Biochemist: The target is subunit gamma/tau of DNA polymerase III from Marivirga, possibly just one domain of it. The binder is an 84-residue minibinder.

Target: MQERKLITFNEENIKLQLKEFLEKEKNNIGALSANALTNSFKLDGNSIIIQLTNLLEVDAIEQIKADLINYLRGAFGIAELQLNHEVSAQNAIERPYTPKEKLEAMMKKNPALEKLKEKFGLDTDF

Starting binder: MPEYMRRLLQRLLRLAFGSTKRELERNREAILSDFRVRARRAAREEAEANGLFGEEARREQRRILRELMGQARELLRVMISAAD

Here is the predicted structure of the unmutated complex.
């Protein structure tokens, strides 16, 4: 008796497996990460390319990426399965400031930022 | 200041710095939700590193989590206020 099921690697089953992953890991995945996984995706061979909308979602996906890839590889039986992302170009053109200029402007706008940096020894070398 | 707190707040600072005011405002609770996952993990690891078990460990974990979330909310509030 074969206890394992072969799951076909297609868009419908990928959506189902992402939903199953979110439910299984609900205590280890925050809302930003969960929302990022609801975005559309493209297939390129054995690669899933998630269409993200901002850098917040990129950070969220990177946090869970290793666990998610391992889950999907096990579910589909594809050891070389990859998870990648693309980000909308819309967000890339709104910020002409250098990081240093932006930080200076932010500290002028709310001086509490410098106090927090000092309090926690935070590094502002972006 | 504990290294686990500095590390988590540093990550939040970098994330907030790379985002617009609008993005931060729209996603404030979601950002804190993801931070809480990291904070819970850090709290568990810290209690374990101190050799705590049972109810004592759970009390310390709750204390650490409350402190982390308080600082994260304050840092995010300041970053949003300072952003354009």
């Amino acid at each position: 008796m074969q206890e394992r099921k072969l799951i076909t690697f297609n868009e419908e089953n990928i959506k189902l497996q992402l939903k199953e992953f979110l439910e299984k890991e609900k205590n280890n995945i925050g809302a930003l990460s969960a929302n990022a996984l609801t975005n559309s995706f493209k297939l390129d061979g054995n690669s899933i390319i998630i269409q993200l909308t901002n850098l917040l979602e990129v950070d969220a996906i990177e946090q869970i990426k290793a666990d998610l890839i391992n889950y999907l590889r096990g579910a589909f039986g594809i050891a070389e399965l990859q998870l990648n992302h693309e980000v909308s170009a819309q967000n890339a053109i709104e910020r002409p400031y250098t990081p240093k200029e932006k930080l200076e402007a932010m500290m002028k706008k709310n001086p509490a930022l410098e106090k927090l940096k000092e309090k926690f020894g935070l590094d502002t070398d972006f | 200041m504990p290294e686990y707190m500095r590390r988590l707040l540093q990550r939040l600072l970098r994330l907030a710095f790379g985002s617009t005011k609008r993005e931060l405002e729209r996603n404030r609770e979601a950002i804190l939700s993801d931070f809480r996952v990291r904070a819970r993990r850090a709290a568990r690891e810290e209690a374990e590193a101190n050799g705590l078990f049972g109810e004592e460990a759970r009390r310390e974990q709750r204390r650490i989590l409350r402190e982390l979330m308080g600082q994260a909310r304050e840092l995010l509030r300041v970053m949003i206020s300072a952003a354009d």

What is the site like?

Structural biologist: It spans helices and loops, including the target's G30 to S33, L56 to Q63 and P99 to F126. Every structure and binding outcome here is predicted rather than measured.

Biochemist: What does L9I do in the binder's first helix?

Structural biologist: L9 rests against the target's F120. The variant ranks about level with the start, which remains the running best. Isoleucine keeps F120 and adds L122, so either greasy shape seems to serve.

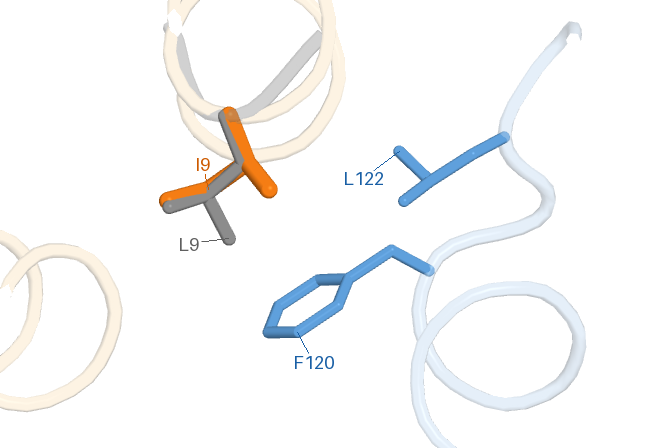
L9I beside the target's F120 and L122, with the old side chain gray, the new one orange and target residues blue. In every panel, a dashed line is a polar contact in that particular model; some don't hold up in repeat predictions, and the text doesn't count them.

Biochemist: And A83Q, in the binder's tail?

Structural biologist: A83 hydrogen-bonds through its backbone to the target's K109. Computed binding holds steady. Glutamine reaches the target's M106 and keeps that bond, which needs no particular side chain.

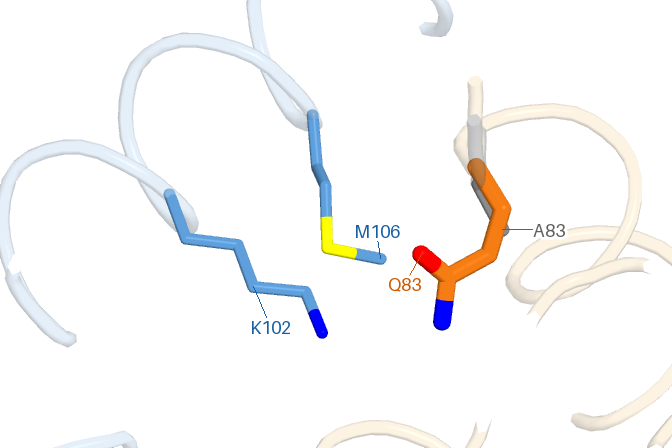
A83Q with the target's K102 and M106.

Biochemist: What about S81D, in the third helix?

Structural biologist: S81 hydrogen-bonds to the target's N110. The ranking is essentially unchanged. Aspartate preserves the bond, probably filling the same polar role.

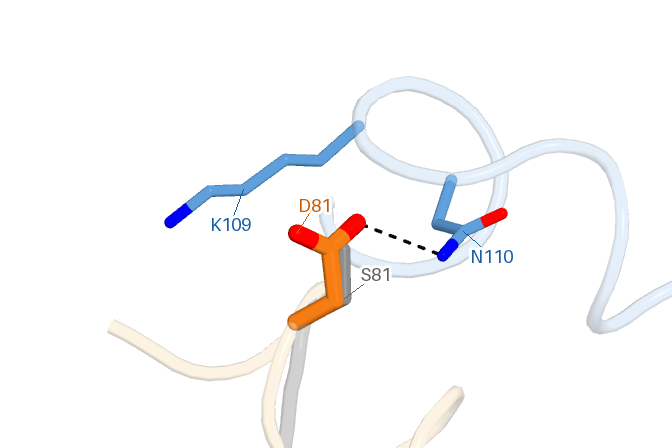
S81D with the target's K109 and N110.

Biochemist: How does Q71H fare, on the same helix?

Structural biologist: Q71 touches the target's F120. This variant is predicted to bind better and becomes the running best. Histidine stays against F120, while the binder's E74 gains a salt bridge to K119 and its L75 meets L122. Ring against ring may seat this helix more favorably.

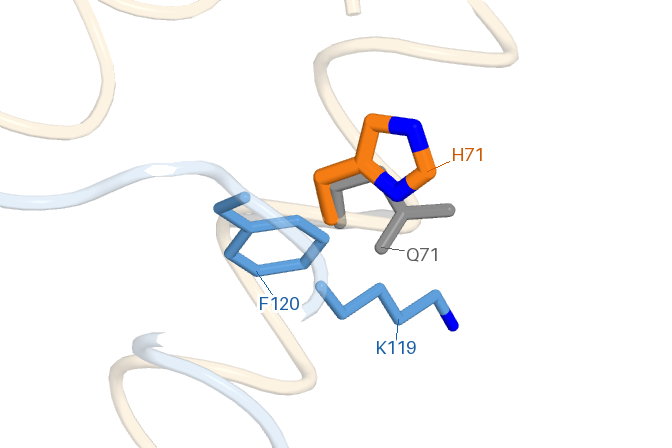
Q71H with the target's K119 and F120.

Biochemist: What happens with F17V and E23D together?

Structural biologist: F17, in the first helix, lies among the target's P99, K102, L103, M106 and F126; E23, in the second, touches N54. The pair ranks much like the running best. Valine loses M106, but aspartate keeps N54 and the binder's L13 picks up L103, perhaps compensating.

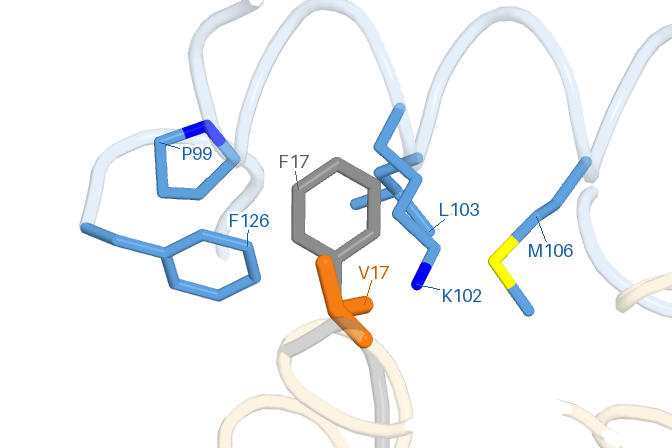
F17V with the target's P99, K102, L103, M106 and F126.

Biochemist: And M79A with D84P?

Structural biologist: M79, in the third helix, nestles against the target's M106 and L113, and the terminal D84 forms a salt bridge with K109. Computed binding goes down. Alanine only grazes M106, and proline trades the bridge for contact with K102 and M106. Lost hydrophobic packing is a plausible cause, though the substitutions aren't separated.

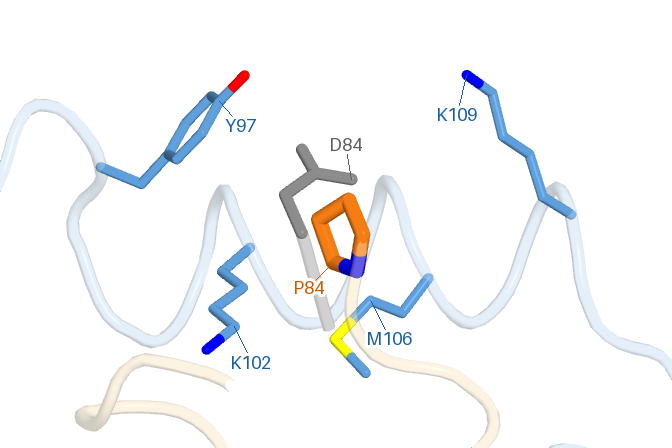
D84P with the target's Y97, K102, M106 and K109.

Biochemist: What does A30V do in the second helix?

Structural biologist: The binder's A30 sits against the target's A31 and L32. The variant ranks worse. Valine retains only L32, and the binder's S33 loses its hydrogen bond to the target's A31 backbone. Extra bulk probably spoils a close approach.

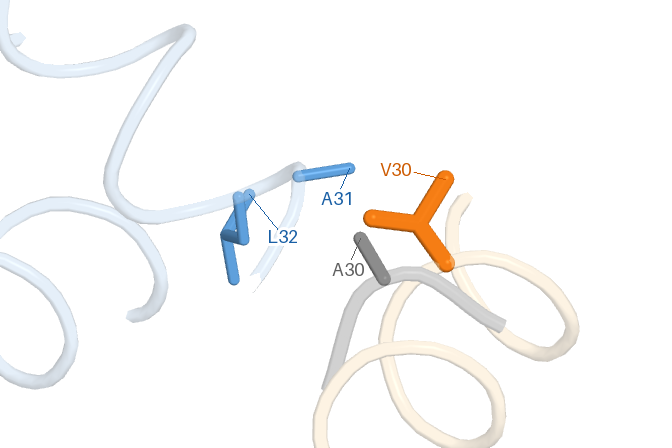
A30V with the target's A31 and L32.

Biochemist: And D34Y, a turn farther along?

Structural biologist: D34 touches the target's G30 and L32, and hydrogen-bonds to the backbone of its A31, L32 and S33 and to that serine's side chain. Tyrosine is predicted to bind worse. It reaches A60 and Q63 and bonds to D59, but gives up all the original hydrogen bonds, which likely matter more.

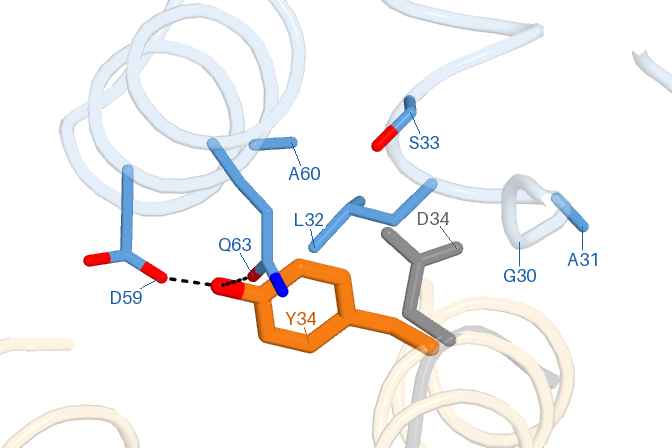
D34Y with the target's G30 to S33, D59, A60 and Q63.

Biochemist: What about D34N with D84P?

Structural biologist: D34 holds that backbone network, and D84 pairs with the target's K109. Computed binding goes up, so both substitutions join H71 in the running best. Asparagine keeps the network and adds hydrogen bonds to the target's Q63, while proline leaves K109 for K102. An amide can donate as well as accept hydrogen bonds, which may help, but this pair alone can't assign credit.

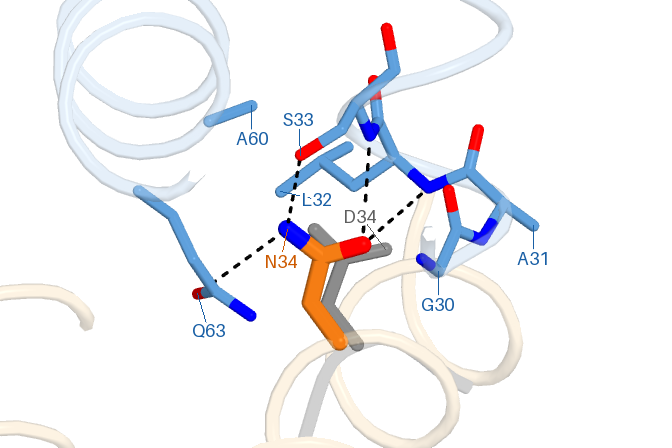
D34N with the target's G30 to S33, A60 and Q63.

Biochemist: How does N34T compare?

Structural biologist: N34 links the target's A31 to S33 stretch with Q63. The variant ranks far worse. Threonine holds only L32, and seems too short to span the two sides.

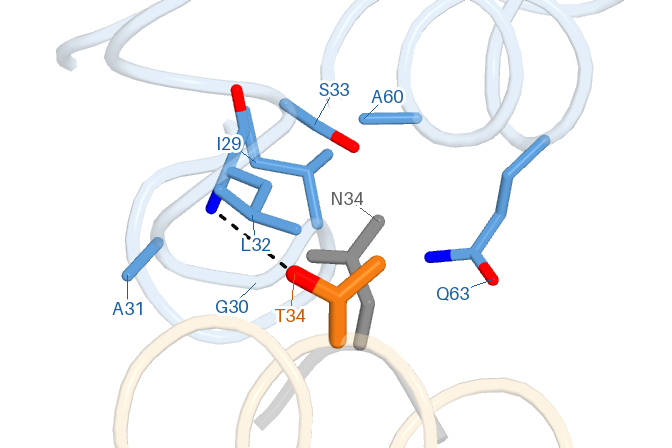
N34T with the target's I29 to S33, A60 and Q63.

Biochemist: And R11A, in the first helix?

Structural biologist: R11 forms a salt bridge with the target's D59. Computed binding hardly moves. Alanine makes no lasting contact, but the binder's R38 now pairs with D59, possibly covering the loss.

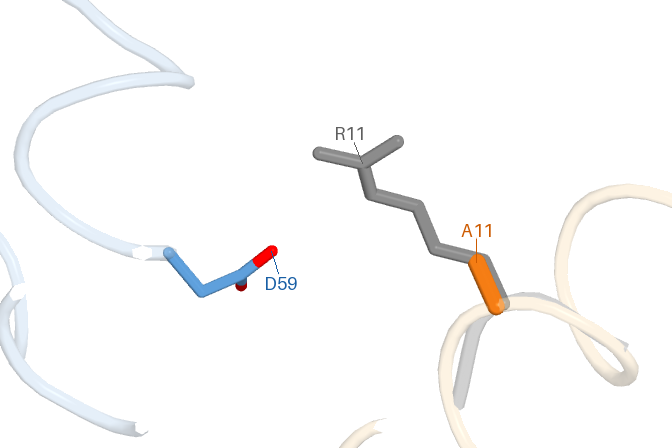
R11A with the target's D59.

Biochemist: What comes of E23A with I31E?

Structural biologist: E23 touches the target's N54, and I31, in the second helix, leans on L56. The pair is predicted to bind far worse. Alanine keeps N54. Glutamate lies against L32 and L56, close to the negative D59, and the binder's L15 and S19 lose L56. An acid among leucines and near another acid is the likelier culprit, though it isn't isolated.

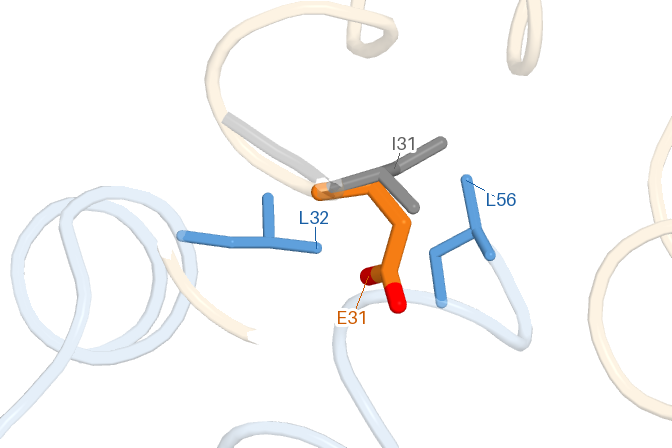
I31E with the target's L32 and L56.

Biochemist: What about N34E?

Structural biologist: N34 bonds to both the target's backbone and its Q63. Computed binding goes down sharply. Glutamate still bonds to the target's L32 and S33 but loses A31 and Q63, suggesting that a longer acid fits poorly.

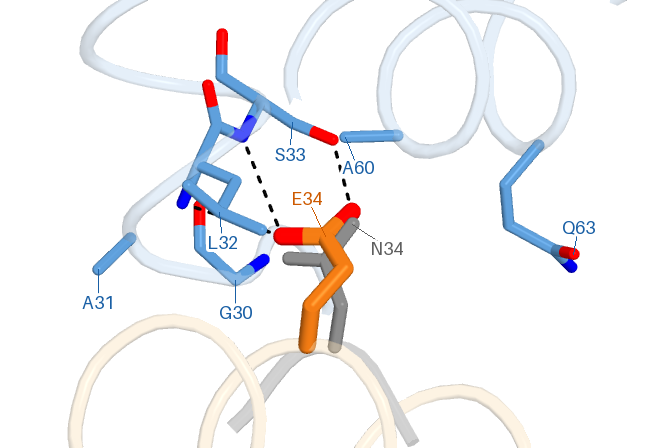
N34E with the target's G30 to S33, A60 and Q63.

Biochemist: And E23R with R38E, both in the second helix?

Structural biologist: E23 meets the target's N54, and R38 hydrogen-bonds to Q63. This variant ranks worse. R23 adds contact with L56, but E38 touches Q63 without bonding, and the binder's N34 loses its backbone bond to Q63. A looser hold there may explain it, though either substitution could contribute.

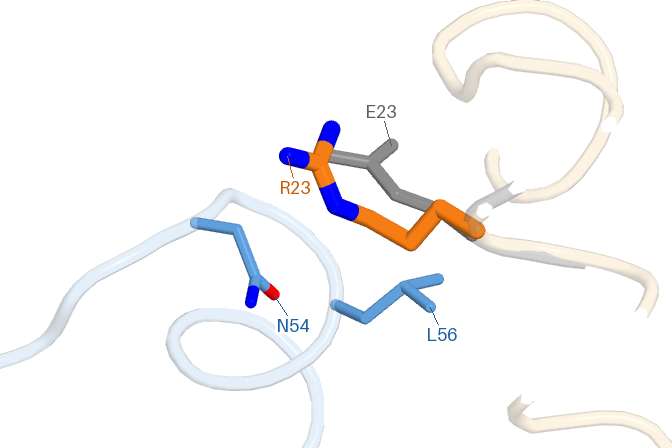
E23R with the target's N54 and L56.

Biochemist: What does N34D show, with P84 still in place?

Structural biologist: N34 engages the target's Q63 as well as G30 to S33. The reversion is predicted to bind worse. Aspartate keeps the backbone network but loses Q63. This isolates a benefit from asparagine, probably through that link; proline's own contribution stays unclear.

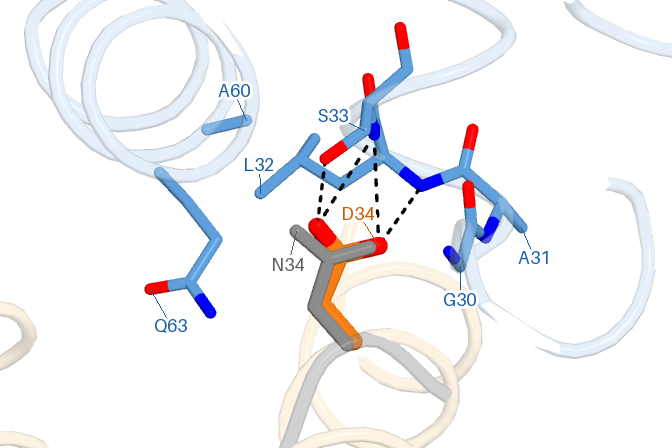
N34D with the target's G30 to S33, A60 and Q63.

Biochemist: How about A30Y with R38H?

Structural biologist: The binder's A30 touches the target's A31 and L32, and R38 bonds to Q63. The pair ranks far worse. Both new residues keep those partners, yet the binder's N34 loses part of its hold on Q63 and its N27 leaves L32. Crowding at position 30 would fit the valine result, but histidine may share the blame.

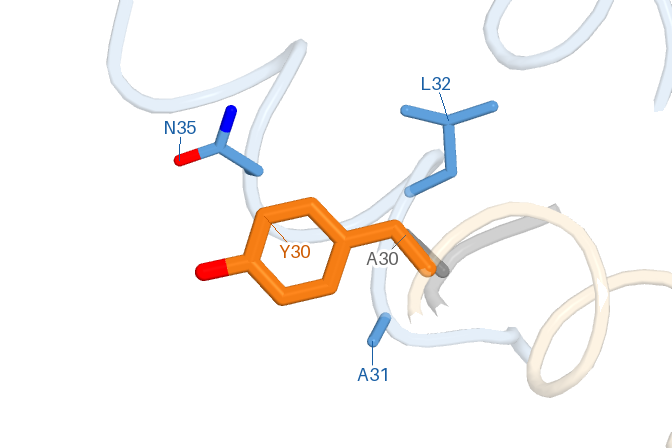
A30Y with the target's A31, L32 and N35.

Biochemist: And N34R?

Structural biologist: N34 ties the target's A31 to S33 backbone to Q63. Computed binding goes down steeply. Arginine forms a salt bridge with D59 and bonds to A60 and Q63, but abandons that backbone stretch. Its new partners apparently can't replace the old ones.

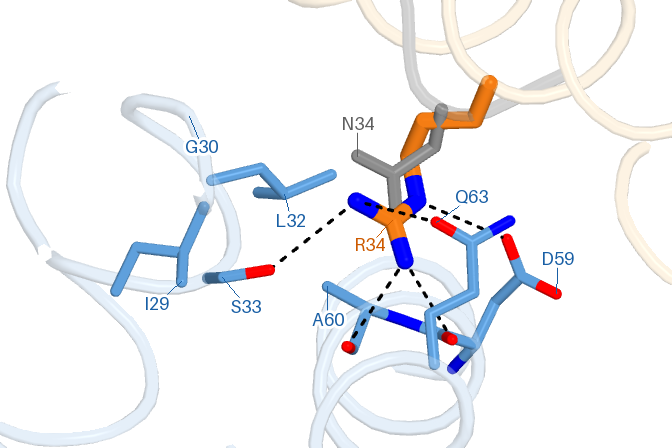
N34R with the target's I29, G30, L32, S33, D59, A60 and Q63.

Biochemist: What about L9I with F17L?

Structural biologist: L9 touches the target's F120, and F17 sits in the patch around L103. The variant ranks about even with the running best and isn't kept. Isoleucine adds L122; leucine loses P99 and M106 but retains K102, L103 and F126. The binder's L13 again reaches L103, perhaps making up for the smaller side chain.

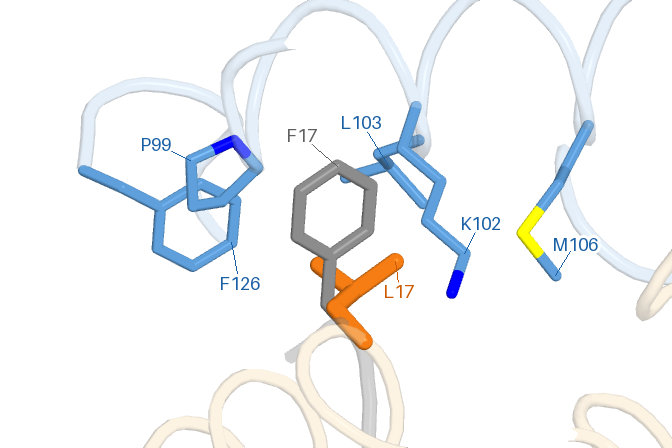
F17L with the target's P99, K102, L103, M106 and F126.

Biochemist: Which design comes out best overall?

Structural biologist: The one carrying Q71H, D34N and D84P. It is predicted to bind far better than the start, with a confidently modelled interface.

Final binder: MPEYMRRLLQRLLRLAFGSTKRELERNREAILSNFRVRARRAAREEAEANGLFGEEARREQRRILRELMGHARELLRVMISAAP

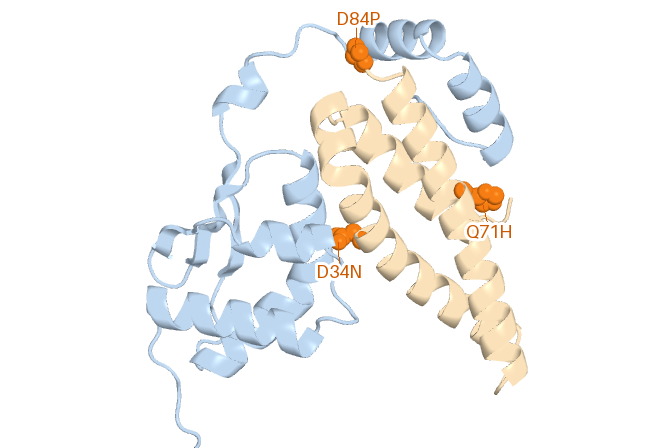
The final complex, with the target pale blue, the binder pale orange and side chains that differ from the start as orange spheres.

Biochemist: So what does this target want from a binder?

Structural biologist: The predictions favor asparagine at binder position 34, joining the target's A31 to S33 backbone with Q63, and histidine at 71 against F120. They favor a small alanine at 30. Less certainly, because the evidence comes from paired substitutions, they favor hydrophobic I31 against the target's L56, M79 against M106 and L113, and R38 bonding to Q63.

Binder positions 9 and 17 appear to accept other hydrophobic side chains, and 11, 81 and 83 tolerate the substitutions tried. The predictions argue against bulk at 30, probably against an acid at 31, and against any replacement at 34 that gives up either the target's backbone or Q63, even in exchange for a salt bridge.